The starting design was a 94-residue minibinder aimed at a cupin domain protein from Actinomycetes. It laid its first helix across a target sheet, paired its second strand with a target strand, and rested its second helix on a tryptophan. All structures and binding effects here came from computer prediction, with no laboratory testing.

Target sequence: MTTWVLSGDDGRNGLTVARIRVVRPASRRPEDQRVHPGRDWFTVLSGTIELLLGEREVLVHEGEAASFSTMTPHAFGARGGPAEVIAVFDPDGERNHVDA

Starting design: MSKYKEKRYVPKELNPEGVKERIVRVKRDEEVDEDDLETAKIAFKEIKESLEKKGRKRKRFIIFDEGFLEFSKALAVLLLKEGIDVLINVVEEQ

The two are predicted to dock like this:
């Protein structure tokens, strides 16, 4: 997963805008799902995203968007090849998508 | 403890996974949060550039919203002004 931040230092209301290239499918192990404060919104520019919200799976195709509370256990990944998305997320406190 | 508000009933055929769905319509001149609008402009620029590179005319944009409705509305206003119809399907878990 490769991330390019687009909002720079001037993101309003604490939101970050990023372009993300996703190449791997989502992990199916429940212990790999993350929980952290905030909200996430994304739209798919190309490809398909599988969004896992606990036991629920939501497929988000090119030209669609989804949002969710990151307090819901979640994972996401690409299905059927690489995907590119624009994401907007609300960093509440420490913002580290790699590790906490 | 505050009194729990009654939730709208959704028939099982419309909510097989225990979620509620509703369509929110946004007008081109709808008032939206100004900070959300500025952030949405950054995302919108990327969406518009992507559509132009592909040479495709998108007629409709679908947003599945679970708890970020004000931002979804801000982006919808920008899309509508460009002639792209928008459906916001608000999803709520029980």
């Amino acid at each position: 997963m490769t991330t390019w931040v687009l909002s720079g230092d001037d993101g309003r209301n604490g939101l970050t805008v990023a372009r993300i290239r996703v190449v791997r499918p989502a992990s199916r192990r429940p212990e790999d799902q993350r929980v952290h404060p905030g909200r996430d919104w994304f739209t798919v520019l190309s490809g398909t995203i599988e969004l896992l919200l606990g036991e629920r799976e939501v497929l988000v195709h090119e030209g669609e968007a989804a949002s969710f509370s990151t307090m819901t256990p979640h994972a996401f990944g690409a299905r059927g090849g690489p995907a590119e998305v624009i994401a907007v997320f609300d960093p509440d406190g420490e913002r580290n998508h790699v590790d906490a | 403890m505050s009194k729990y508000k009654e939730k709208r009933y959704v028939p099982k055929e419309l909510n097989p996974e225990g979620v509620k769905e509703r369509i929110v319509r946004v007008k081109r001149d709808e008032e939206v949060d100004e900070d959300d609008l500025e952030t949405a402009k950054i995302a919108f620029k990327e969406i518009k550039e992507s559509l132009e590179k592909k040479g495709r005319k998108r007629k409709r944009f679908i947003i599945f919203d679970e708890g970020f409705l004000e931002f979804s509305k801000a982006l919808a206003v920008l899309l509508l002004k460009e002639g792209i119809d928008v459906l916001i399907n608000v999803v709520e878990e029980q």

The first mutant was T39H. Binder Thr39, in the first helix, lay against target Leu15. The predicted change in binding was a decrease. Histidine kept Leu15 and reached target Val17, so its larger polar ring may have suited this hydrophobic patch poorly. Thr39 stayed.

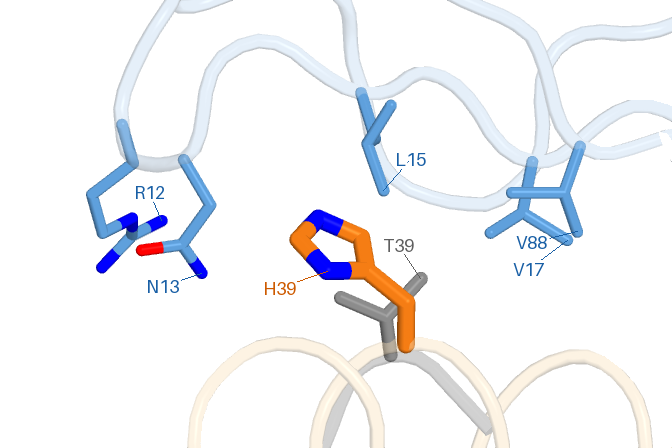
T39H near target Leu15 and Val17, with the old side chain gray, the new one orange and target residues blue. Each close-up shows one of several predicted models, with close polar atoms joined by dashes; the text counts only contacts that most of the models share.

I42V shortened binder Ile42, a helix residue touching target Leu6, Ser7 and Val17. The mutant was predicted to bind about as tightly as the working design. Valine lost only Leu6, apparently a dispensable contact, and was not adopted.

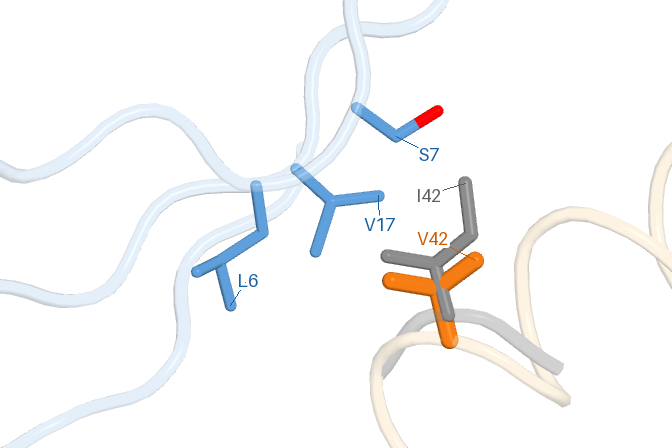
I42V with target Leu6, Ser7 and Val17.

F68K replaced binder Phe68, a loop residue nestled among target Leu15, Arg39, Asp40 and Trp41. It was expected to leave the binder about as able to bind. Lysine retained only Arg39, while binder Ile62 gained a backbone hydrogen bond to target Gly63, perhaps compensating. Phe68 remained.

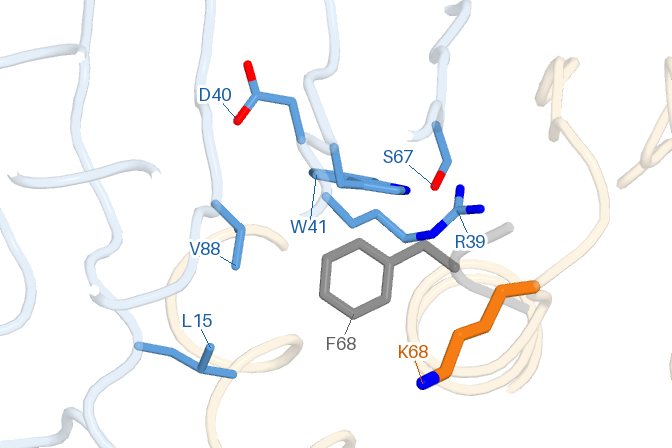
F68K with target Leu15, Arg39, Asp40 and Trp41.

S50E altered binder Ser50, which met target Leu45 from the first helix. In silico, it looked like a wash. Glutamate added a salt bridge to target Arg19, but the one between binder Arg56 and target Glu62 disappeared, possibly cancelling the gain. It was set aside.

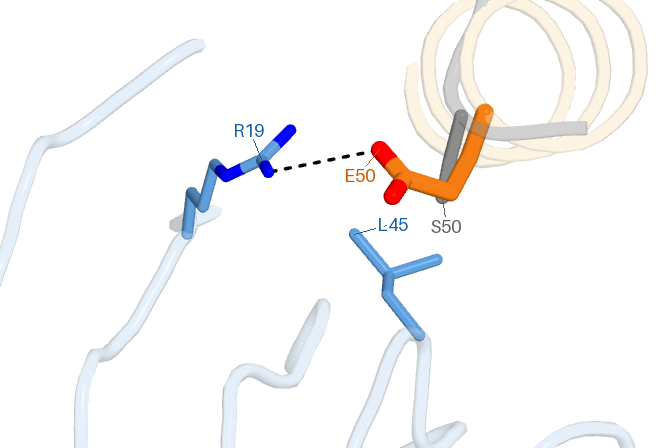
S50E with target Arg19 and Leu45.

R56P+S72I removed that salt bridge from binder loop residue Arg56, along with the hydrogen bond from Ser72, in the second helix, to target Trp41. The computed change in binding was negligible. The binder shifted, proline made no lasting contact, and isoleucine leaned on Trp41. Neither polar interaction seemed essential, and the pair was dropped.

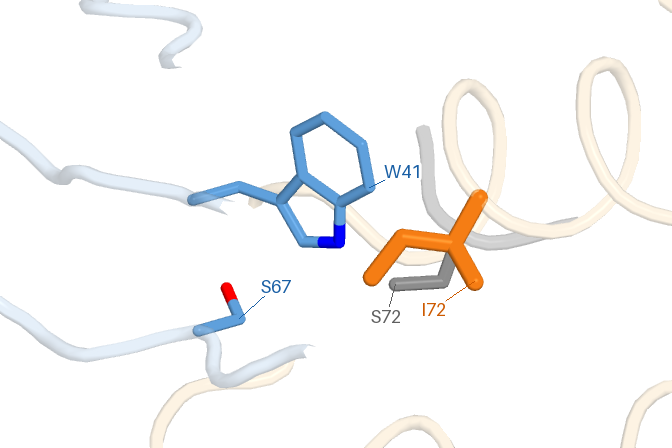
S72I with target Trp41 and Ser67.

R60L changed binder Arg60, in the second strand, which only grazed target Gly63. This mutant was predicted to bind more tightly and became the working design. The binder repositioned, with Leu60 against target Glu64 and new backbone hydrogen bonds from Leu60 to target Ala65 and from binder Ile62 to target Ser67. Leucine probably favored closer strand pairing, outweighing lost contacts at binder Asp36, Thr39 and Arg56.

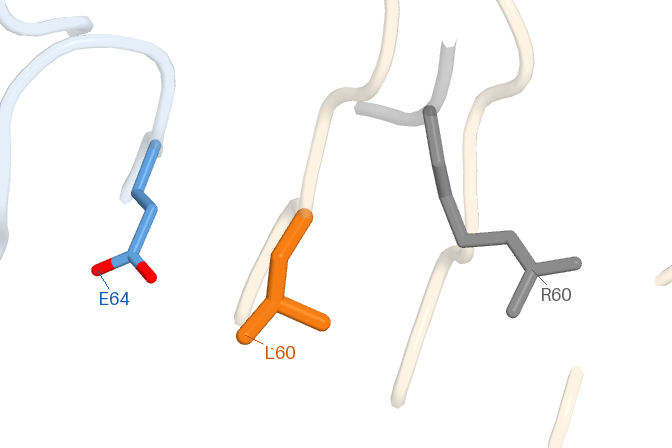
R60L with target Glu64, the old binder superimposed on the new pose.

E46Q+E93M neutralized two binder salt bridges, from helix residue Glu46 to target Arg19 and from Glu93, in the third strand, to target Arg56. The binder was expected to hold the target about as well as before. Gln46 hydrogen-bonded to Arg19 and Met93 lay against Arg56, so neutral contacts apparently sufficed. Both glutamates stayed.

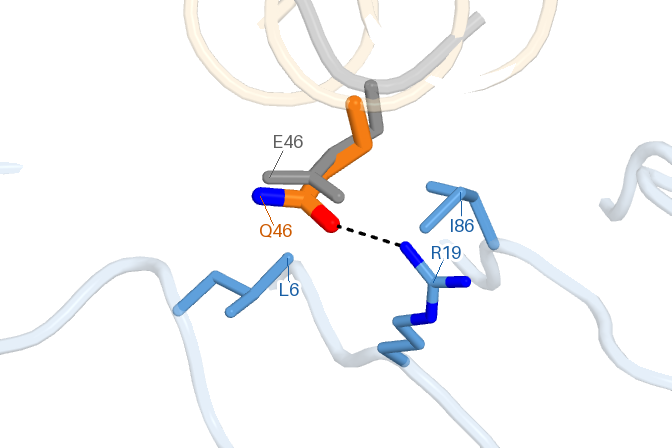
E46Q with target Leu6, Arg19 and Ile86.

I63A+D65Q altered binder Ile63, which brushed target Ser67, and the following loop's Asp65, which hydrogen-bonded to Ser67 through the backbone and touched target Phe68 and Ser69. Modelling suggested no real gain or loss. The pose moved, both new residues made only glancing contact, and backbone bonds at binder positions 60 and 62 were lost. New packing on target Leu15 and Asp90 may have offset this. The pair was not kept.

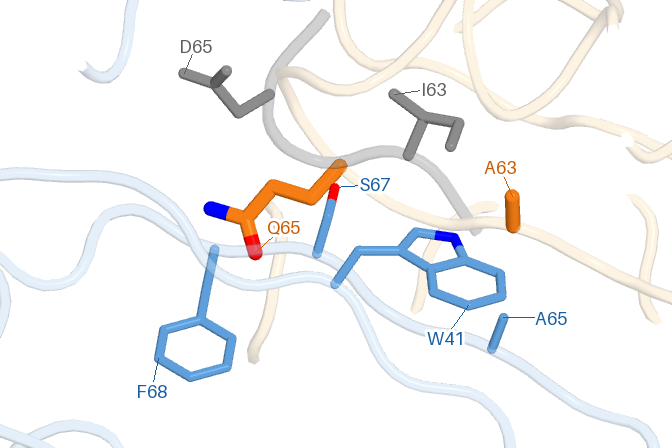
I63A+D65Q with target Ala65, Ser67 and Phe68, the old binder superimposed on the new pose.

G67Q added a side chain to binder loop residue Gly67, which scarcely reached target Arg39. Predicted binding was essentially unchanged. Glutamine touched Arg39 and made a backbone hydrogen bond to it, but binder Phe61 left target Trp41, perhaps an even trade. Gly67 was retained.

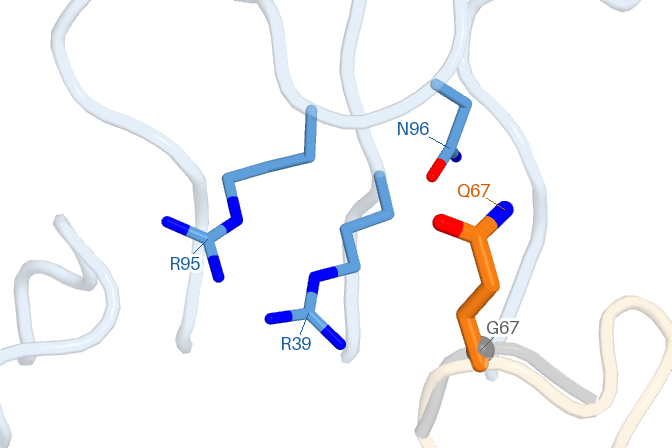
G67Q with target Arg39, Arg95 and Asn96.

E6L+L60R changed binder Glu6, in a loop skimming target Glu57, and Leu60, which contacted target Glu64 and Ala65. The mutant was predicted to bind more loosely and was discarded. Leu6 found no stable partner, and the pose shifted, losing the backbone bonds gained with R60L. Since that substitution had been tested alone, reversing it was the likelier cause.

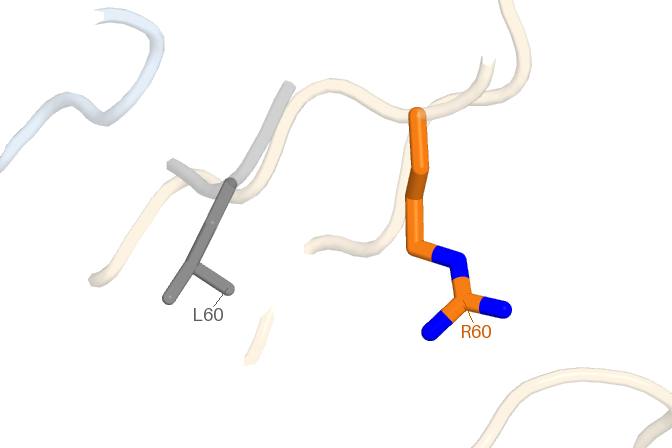
E6L+L60R at binder position 60, with the old binder superimposed on the new pose and no target residue close enough to draw.

R56I+F68M replaced two binder loop residues: Arg56, by then without a regular partner, and Phe68, which touched target Leu15, Arg39, Asp40, Trp41 and Val88. The pair was expected to leave the binder better able to bind, and both were carried forward. Ile56 brushed target Glu62 and Gly63, Met68 kept all its predecessor's partners except Asp40, and binder Thr39 and Ile47 picked up target Leu15 and Ile86, respectively. The new side chains may have let the helix settle closer, but neither could be credited alone.

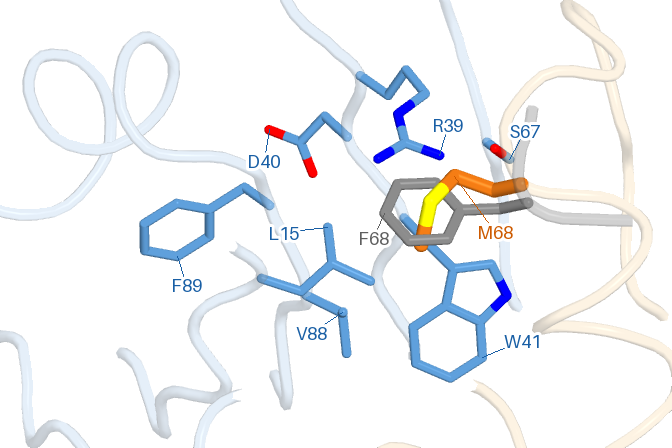
F68M with target Leu15, Arg39, Trp41 and Val88.

R28P changed binder Arg28, a loop residue with no persistent target contact. In silico, it made little difference to binding. Proline also stayed clear of the target, which probably explained the result, and was not adopted.

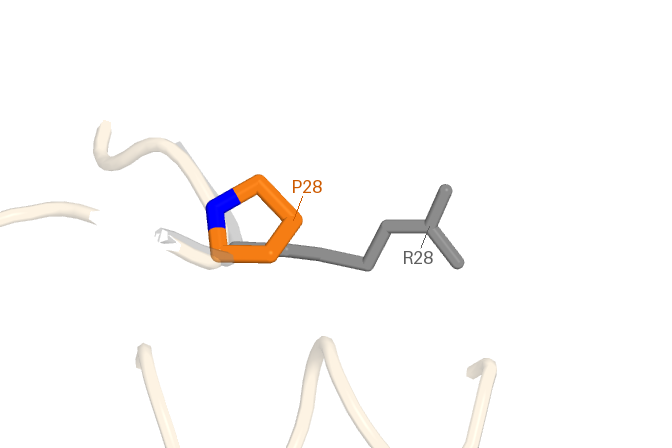
R28P, with no target residue close enough to draw.

V91I enlarged binder Val91, in the third strand and just within reach of target Arg56. No appreciable binding change was predicted. Isoleucine made no consistent contact and binder Phe64 lost Arg56, suggesting that these contacts contributed little. Val91 stayed.

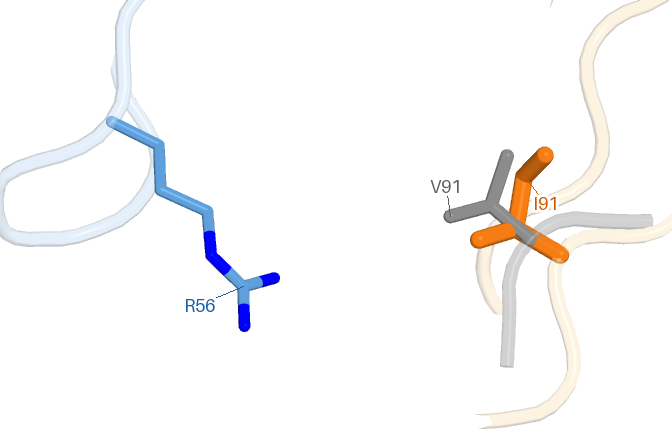
V91I with target Arg56.

K59F replaced binder Lys59, in the second strand, which hydrogen-bonded to target Thr43 and the backbone of target Gly63. The mutant was predicted to bind more tightly and became the working design. Phenylalanine gave up both bonds and lay over target Gly63 and Ala65, while binder Ile56 settled against target Glu62. Those small target residues probably left a shallow surface better covered by a ring than by a charged chain.

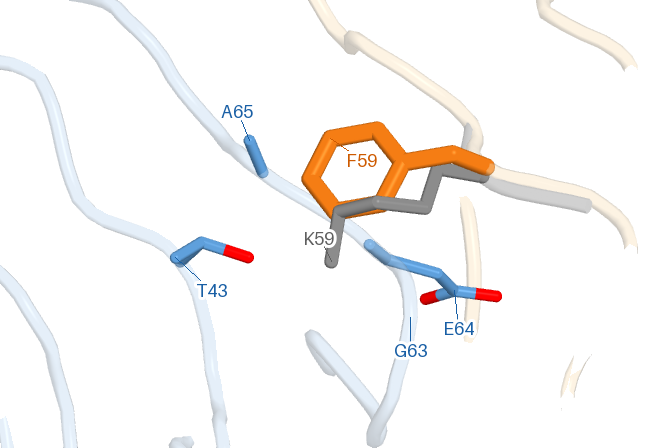
K59F with target Thr43, Gly63, Glu64 and Ala65.

Y9F+I62M altered binder loop residue Tyr9, which rested on target Leu59, and strand residue Ile62, whose backbone paired with target Ala65 and Ser67. The binder was expected to remain about as able to bind. Met62 preserved the pairing and reached target Val58 and Val60, while Phe9 left Leu59 and only grazed target Arg56. Gains and losses may have balanced, and neither substitution was kept.

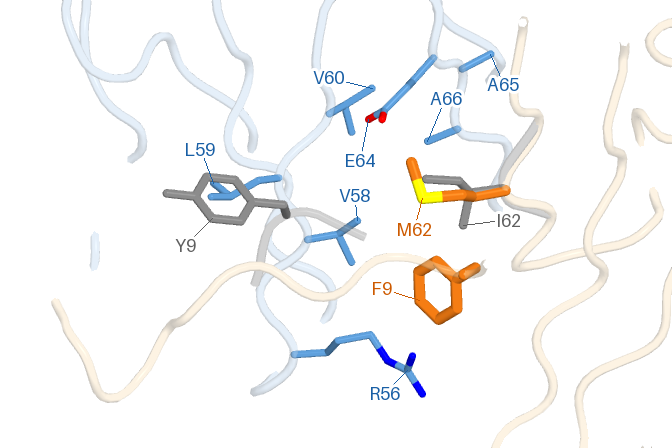
Y9F+I62M with target Arg56, Val58, Leu59, Val60 and Ala65.

I62P+F64I changed the same Ile62 and binder Phe64, a loop residue against target Leu53, Arg56, Val58 and Phe68. In silico, it looked like a large downgrade and was rejected. Proline, which lacks an amide hydrogen, lost the backbone bond to target Ala65, and Ile64 kept only its backbone bond to target Ser67. Broken pairing, lost aromatic packing or both could have been responsible.

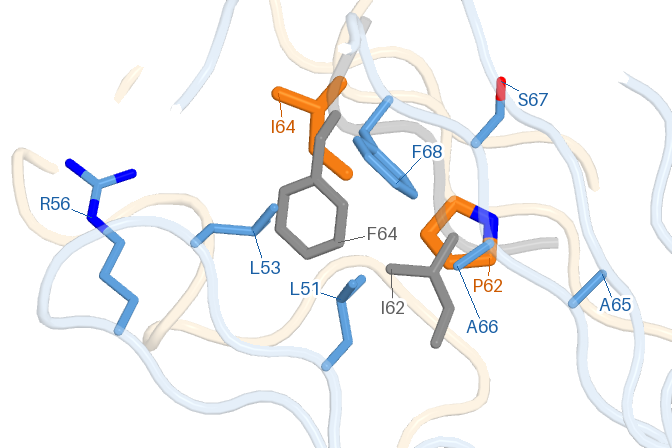
I62P+F64I with target Leu53, Arg56, Ala65, Ser67 and Phe68.

S2A changed binder Ser2, near the N-terminus and without lasting target contact. The predicted effect on binding was negligible. Alanine likewise touched nothing consistently, and a lost hydrogen bond between binder Thr39 and target Asn13 seemed to cost little. Ser2 stayed.

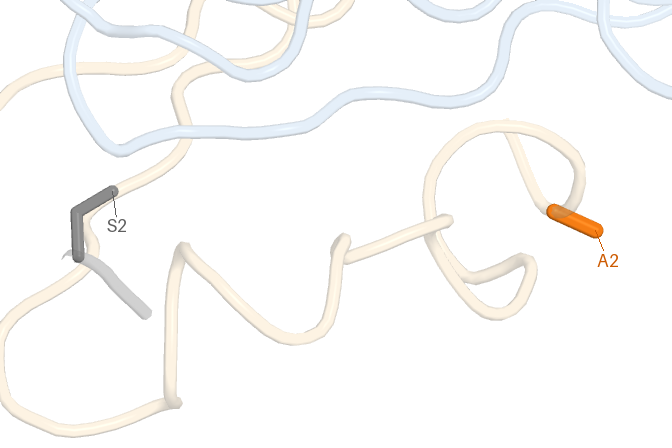
S2A, with the old binder superimposed on the new pose and no target residue close enough to draw.

The best design overall carried R56I+K59F+R60L+F68M. It was predicted to bind far better than the starting design, with a confidently modelled interface.

Final design: MSKYKEKRYVPKELNPEGVKERIVRVKRDEEVDEDDLETAKIAFKEIKESLEKKGIKRFLFIIFDEGMLEFSKALAVLLLKEGIDVLINVVEEQ

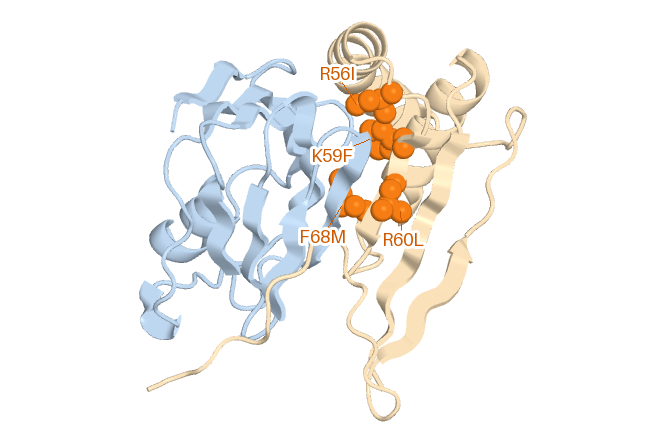
The final complex, with the target pale blue, the binder pale orange and side chains that differ from the start shown as orange spheres.

The predictions favored a binder whose backbone, at positions 60, 62, 64 and 65, paired with the target strand from Gly63 to Ser67. Leucine at 60 and phenylalanine at 59 each improved predicted binding alone, while isoleucine at 56 and methionine at 68 helped as a pair. Hydrophobic binder residues supplied much of the remaining interface: Phe64 against target Leu53, Val58 and Phe68, Ile42 against target Leu6 and Val17, and Phe61, Met68, Phe71 and Leu75 around target Trp41. The models preferred small threonine to histidine at binder position 39, and gave little reward for added salt bridges or changes away from the interface. They argued against arginine at 60 and, most strongly, against combining proline at 62 with loss of the aromatic ring at 64.